Shaping a minibinder against a TACK group endonuclease

A phenylalanine on a strand, with several more phenylalanines nearby, marks the site considered here. The target is an endonuclease from the TACK group of archaea, possibly just one domain of it, and the binder is a helical protein of 82 residues.

Target sequence: MVSEVVARRRNAFNVERRLVKLLSTNPENHVFRVPVSGVGEHFPDVFMVNNIEDRIVAFEVKVTSGKKVKIKGFQVSKLFRFLDAFKRYSKREAVLAVWFSSAQKWVFKRVDSLFSVDMVVTVEDESDWTPNVRLRGKA

Starting binder: MLEVLFRALLASSQEVREAALAEYERYAATGEPPDPDALDPDVAEVAMLMYLVFLSLHGEDGDPRAEAAVFRELIEEARRRQ

A model of the two together, with the target as the first chain:
């Protein structure tokens, strides 16, 4: 019997894979899950590279069946330490991606800096970061 | 990021180390990045770290073969310390 811990971890990976699939619809985006858990707390859940725009994006992924989620600032500030290793890219972004499973909706919030404050993200929020594949549609 | 990779190598079996390097070398030969969902979880972690080290140093337009020798040397060092 699969334990509840294993089942919940499998479900979290499915949401991460959903994000990878969404972002990968633009072929200029190279997107993958980052399955690094045993060596540090500074790794994103999902990472995206776009060499055309000289851009990388590190994602923290949250899932809820409710209508809102509260995020502590420290949960996403770790992404900036990770992004510091990639200074050769001129655009380095940290993004919170929230999947509202009941509404079947993504909300994307840009995380501005190391001084991120606690956030509440609701299913009614407008995204302030566009996940969009149209970054590549002109090729 | 090399330091993080070396810590992961020290925490891994030699079998995992070799499998991860083989996956990185496949990436170097084909241009297809590692797919963590197609790999054993322990191997995926190390292989993705190798890929991330490459990206941090060179970006995707670099030559991934250049780092394969470095990763082999790190594996040898990790083996000696066990």
């Amino acid at each position: 019997m699969v334990s509840e811990v294993v089942a919940r971890r499998r479900n979290a990976f499915n949401v991460e894979r959903r994000l990878v699939k969404l972002l990968s619809t633009n072929p200029e985006n190279h997107v993958f899950r980052v399955p690094v858990s045993g060596v540090g707390e500074h790794f994103p859940d999902v990472f995206m590279v776009n060499n055309i725009e000289d851009r990388i994006v590190a994602f923290e992924v949250k899932v809820t069946s409710g209508k809102k989620v509260k995020i502590k600032g420290f949960q996403v500030s770790k992404l900036f330490r990770f992004l510091d290793a990639f200074k050769r890219y001129s655009k380095r972004e940290a993004v919170l991606a929230v999947w509202f499973s009941s509404a079947q909706k993504w909300v994307f919030k840009r995380v501005d800096s190391l001084f991120s404050v606690d956030m509440v993200v609701t299913v009614e929020d407008e995204s302030d970061w566009t996940p969009n594949v149209r970054l590549r549609g002109k090729a | 990021m090399l330091e993080v990779l070396f810590r992961a190598l020290l925490a891994s079996s030699q079998e995992v180390r070799e499998a991860a390097l083989a996956e990185y070398e496949r990436y170097a030969a084909t241009g297809e990045p590692p797919d963590p969902d197609a790999l054993d979880p322990d191997v995926a972690e190390v292989a993705m770290l190798m890929y991330l080290v490459f990206l941090s140093l060179h970006g995707e337009d670099g030559d991934p073969r250049a780092e394969a020798a470095v990763f082999r040397e790190l594996i040898e060092e990790a083996r000696r310390r066990q």

All structures and binding effects here are computed predictions, not measurements. Each mutant is compared with the reference, the best design up to that point, and every swap is in the binder.

At the start, the binder's helix 3 lays Tyr51 against the target's Phe32, and Leu52 against Phe43, Phe47 and Phe82. Binder Asp37, in a loop, forms salt bridges with target Arg17 and Arg33.

What happens with A8L in helix 1 and L57Y in helix 3? The mutant ranks far lower, and no reliable complex is predicted. Binder Ala8 has no lasting target contact, and Leu57 only grazes target Arg88. Both swaps add bulk, but these sparse contacts do not explain the loss.

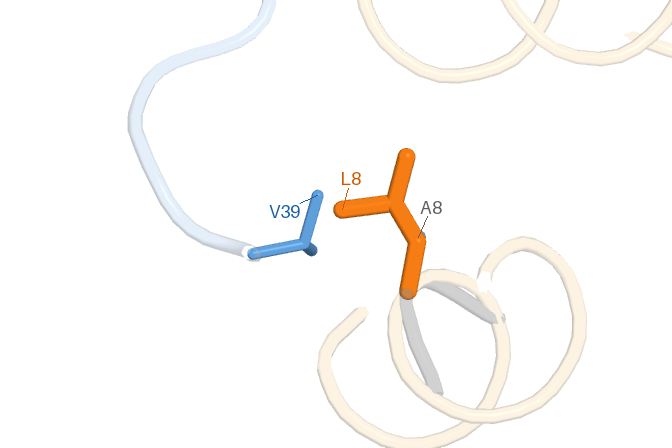
A8L overlaid on the reference pose near target Val39, with the old side chain gray, the new one orange and the target blue. Only one of the repeated predictions is pictured each time, with dashes for its possible hydrogen bonds; the text counts only contacts that most of the models share.

How do E45D and H58Q, both in helix 3, fare? They are far inferior by the score, with no dependable placement on the target. Binder Glu45 rests on target Val36 and hydrogen-bonds to the Ser37 backbone, while His58 brushes Arg88. Aspartate is shorter than glutamate and less suited to a helix, which may matter, but either swap could be responsible.

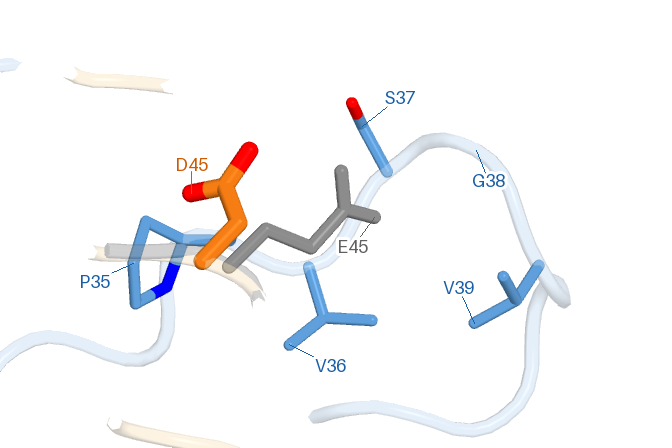
E45D overlaid on the reference pose beside target residues Pro35 to Val39.

What about A8R in helix 1 with L52M in helix 3? This mutant ranks far higher and becomes the reference. Binder Arg8 hydrogen-bonds to the target's Ser37 backbone, which alanine's side chain cannot do. Met52 keeps leucine's contacts with Phe43, Phe47 and Phe82 and also reaches Phe32 and Val34, plausibly because a flexible, unbranched chain fits well among the rings. Elsewhere, binder Pro33 settles on target His30 as Glu60 leaves it. The credit cannot be divided between the swaps.

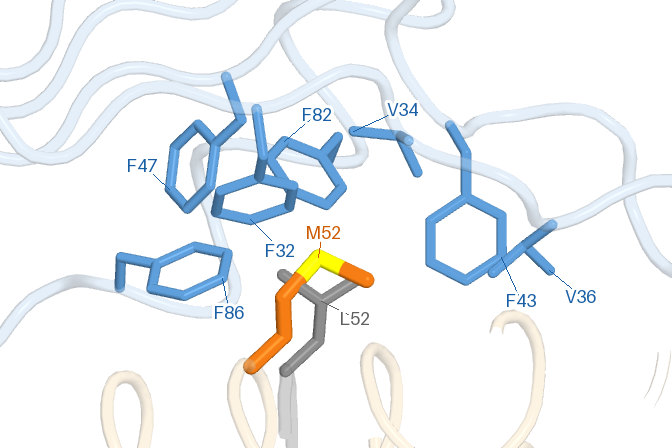
L52M among target Phe32, Val34, Phe43, Phe47, Phe82 and Phe86.

Where does the loop swap P33D, together with M52Q, leave the design? Far lower in rank, and without a trustworthy pose. Binder Pro33 lies on target His30, and Met52 sits in the phenylalanine cluster. Glutamine is about as long as methionine, but its amide would find few hydrogen-bond partners there. That is a likely cost, though the loop swap may contribute.

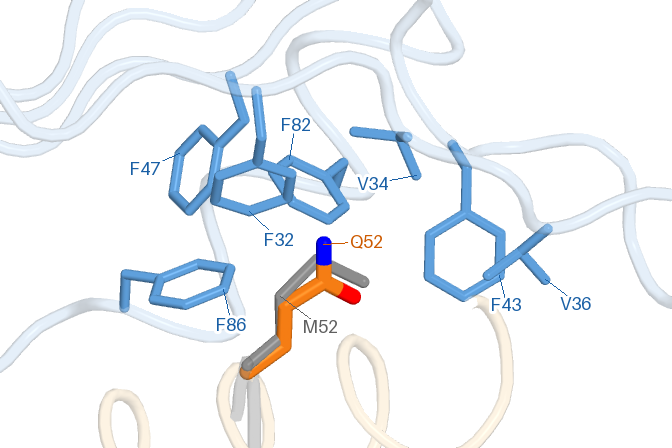
M52Q overlaid on the reference pose among target Phe32, Phe43, Phe47 and Phe82.

What comes of G31S in the loop and E45K in helix 3? The score is essentially unchanged, so the reference stays. Binder Ser31 makes a faint new contact with target His30. Lys45 gives up glutamate's hydrogen bond to the Ser37 backbone and leans on Pro35 and Ser37, suggesting that neither that bond nor the negative charge is essential.

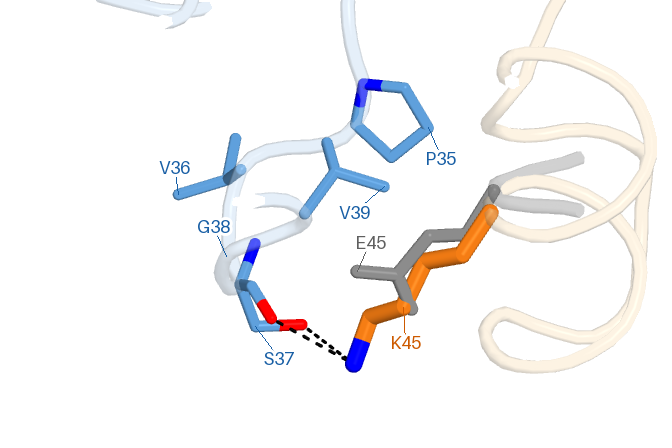
E45K beside target residues Pro35 to Val39.

How does E60P, in the loop after helix 3, compare? It is superior by the score and is carried forward. Binder Glu60 touches target Asn51 but also sits near the like charge of Asp54. Proline keeps the Asn51 contact, rests against Tyr89 and carries no charge, so relief of repulsion is a reasonable explanation.

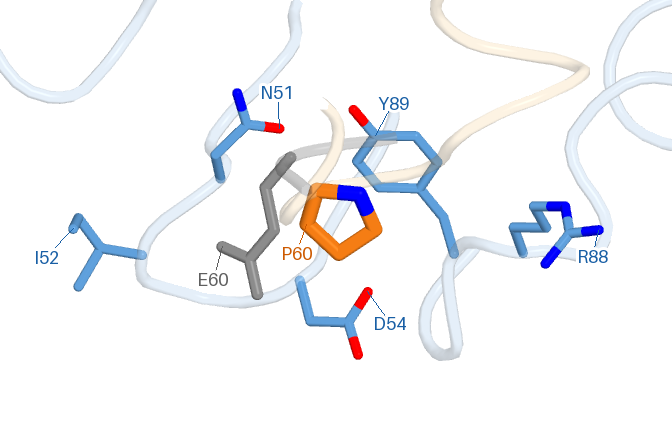
E60P near target Asn51, Asp54 and Tyr89.

What follows from M1L at the N-terminus and M52F in helix 3? The pair ranks lower. Binder Leu1 retains methionine's contacts with target Phe43 and Phe86 but trades Phe82 for Ala85. Phe52 holds the whole of Met52's contact with the phenylalanines and touches Val34 too. A rigid ring may fit less comfortably, but the contacts give no clear cause.

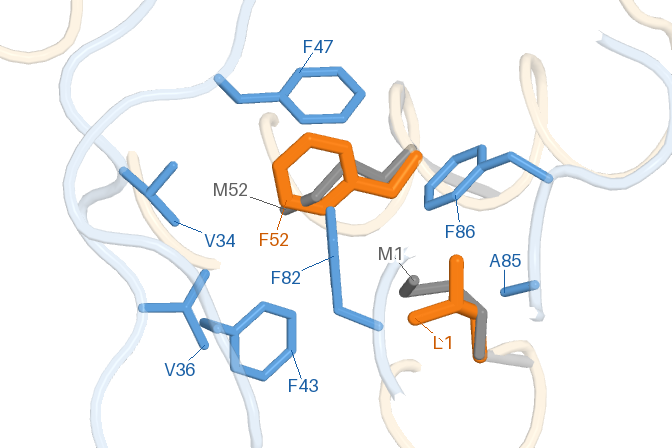
M52F and M1L near target Val34, Phe43, Phe47, Phe82, Ala85 and Phe86.

And Y51I with S56A, both in helix 3? The mutant ranks higher and takes over as the reference. Binder Ile51 lies on target Phe32, as tyrosine does. Ala56 stays against Phe86 while losing serine's hydrogen bond to the Ala85 backbone. Binder Tyr27 and Pro34 now meet Phe32 as well, although Pro36 leaves it. The smaller isoleucine may make room around that ring, and alanine suits both a helix and a nonpolar neighbor, but neither swap is tested alone.

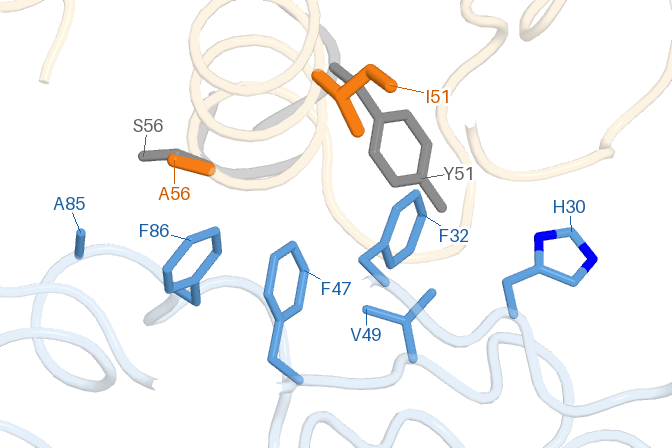
S56A and Y51I near target Phe32, Phe47, Ala85 and Phe86.

What is the effect of the adjacent loop swaps P36Q and D37S? They prove inferior by the score. Binder Pro36 rests on target Arg33, whereas Gln36 hydrogen-bonds to its backbone and touches Phe32. Ser37 makes no persistent contact, so aspartate's salt bridges to target Arg17 and Arg33 disappear. Losing that charge pairing is a plausible cause, though binder Tyr27 and Pro34 also come away from Phe32.

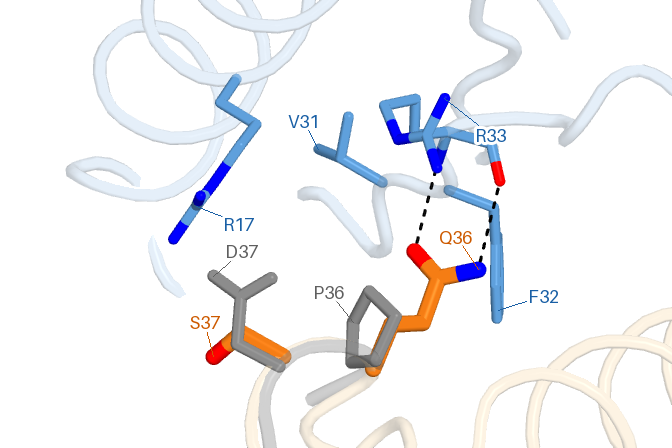
P36Q and D37S near target Arg17, Phe32 and Arg33, with the old binder overlaid on the new pose.

How do P36F and P60N, in separate loops, turn out? This combination ranks below the reference. Binder Phe36 lies on target Phe32 and Pro35 instead of Arg33. Asn60 hydrogen-bonds to Asp54 and the Asn51 backbone but lacks proline's contact with Tyr89. Binder Met48 also shifts off Phe32 and Phe47. The new hydrogen bonds may not repay the disturbed packing.

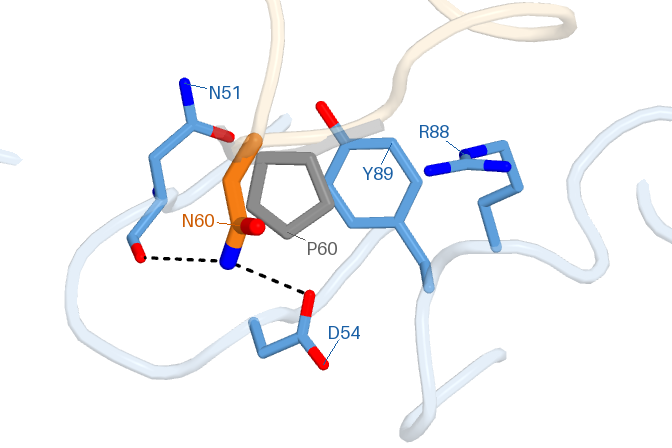
P60N near target Asn51, Asp54 and Tyr89.

What does the loop swap P36I do alone? It ranks about level and is not kept. Binder Ile36 maintains the contact with target Arg33 and adds Pro35. Proline is apparently not required here, and the extra contact brings no evident gain.

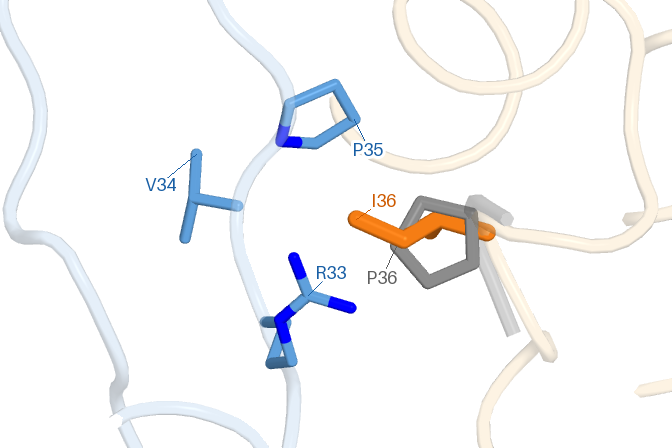
P36I beside target Arg33, Val34 and Pro35.

What of E45L and L57E in helix 3? Again the score hardly moves. Binder Leu45 still touches target Ser37 but loses glutamate's hydrogen bond to it and the contact with Val39. Glu57 hydrogen-bonds to target Arg88 through its backbone, just as Leu57 does, which may be why that side chain can change.

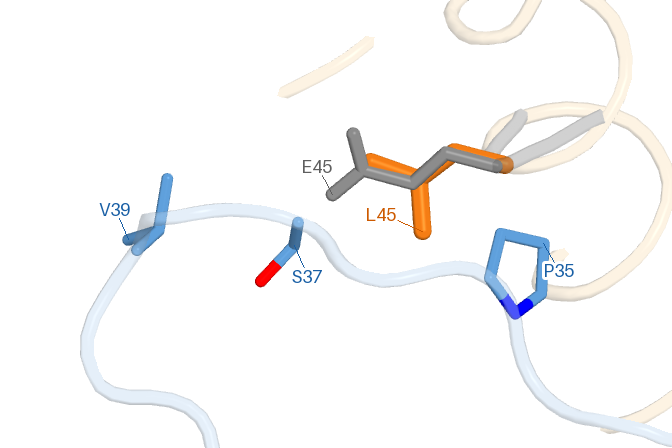
E45L near target Pro35, Ser37 and Val39.

Where does the loop swap P60A place? About even with the reference, which stands. Binder Ala60 touches only target Asn51, giving up proline's contacts with Asp54 and Tyr89. This suggests that the earlier gain from E60P owes more to removing glutamate than to the proline ring.

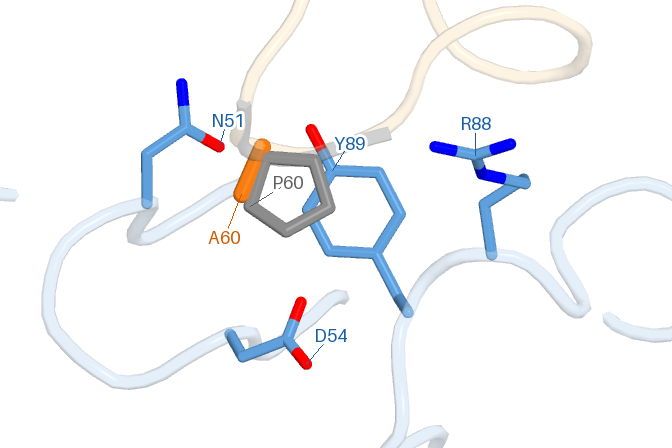
P60A near target Asn51, Asp54 and Tyr89.

How does L55E in helix 3 fare? It is far inferior by the score, and no credible binding pose emerges. Binder Leu55 nestles against target Phe47, Val49 and Phe86. Glutamate would bury a charge among nonpolar groups that cannot replace the water around it. As the only swap, it ties the loss to this position.

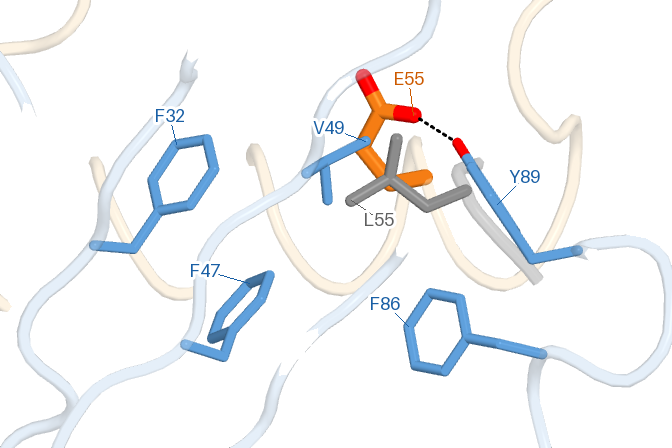
L55E overlaid on the reference pose among target Phe47, Val49 and Phe86.

What results from P41I with E45K, both in helix 3? The ranking is much the same, and neither is adopted. Binder residue 41 merely skims the target, at Ser37 before and Pro35 after. Lys45 moves from glutamate's place on Ser37 and Val39 to Pro35. This target loop seems to accept varied partners.

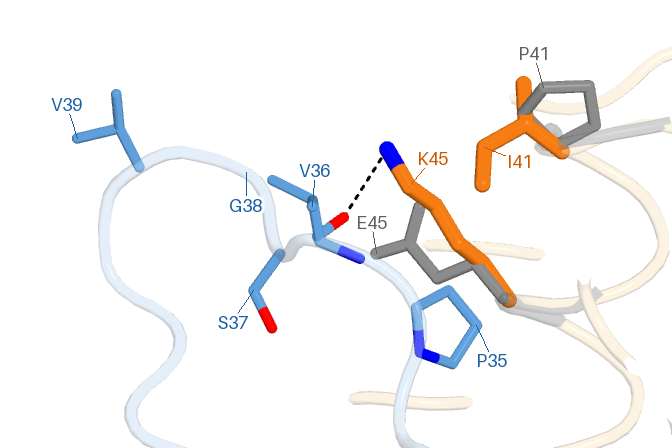
E45K and P41I beside target residues Pro35 to Val39.

What about E25Q in helix 2? The score shows no real difference. Neither side chain keeps contact with the target, so removing the charge probably leaves the interface alone.

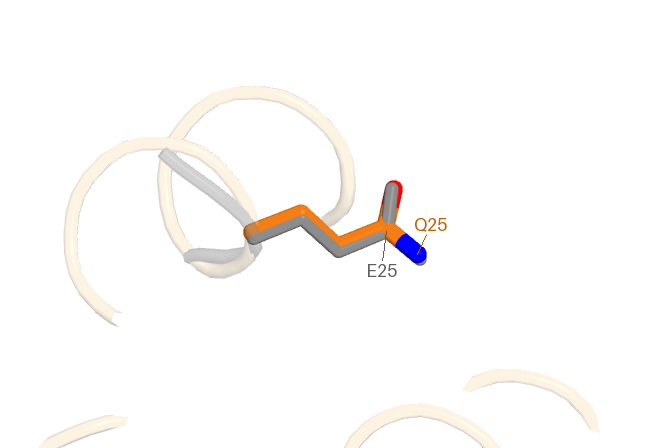
E25Q, with no target residue close enough to be drawn.

The best design overall carries A8R, Y51I, L52M, S56A and E60P. It ranks far higher than the start, and its interface is predicted with confidence.

Final binder: MLEVLFRRLLASSQEVREAALAEYERYAATGEPPDPDALDPDVAEVAMLMIMVFLALHGPDGDPRAEAAVFRELIEEARRRQ

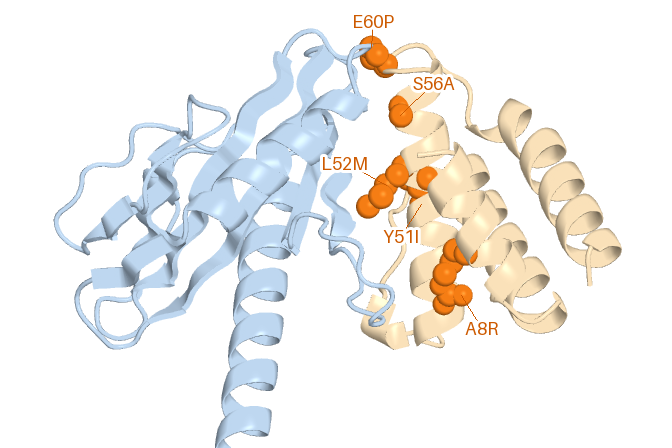
The final complex, with the target pale blue, the binder pale orange and the side chains that differ from the start as orange spheres.

The predictions favor a binder that covers the target's Phe32, Phe43, Phe47, Phe82 and Phe86 with a nonpolar face of helix 3. Leucine at binder position 55 has the most direct support. Flexible methionine at 52, isoleucine at 51 and alanine at 56 all come from successful pairs of swaps, and Met48 and Leu49 complete that face. Arg8 arrives with the largest gain, but it has no steady contact in the final model, so its role is uncertain.

Around this core, the predictions favor keeping binder Asp37 opposite target Arg17 and Arg33, and a small uncharged residue, proline or alanine, at binder position 60. Position 45 accepts glutamate, lysine or leucine, and position 36 proline or isoleucine. The clearest things to avoid are a charge at 55 and glutamate at 60, near target Asp54. On the weaker evidence of paired swaps, the predictions also disfavor a polar or aromatic side chain at 52 and aspartate at 45.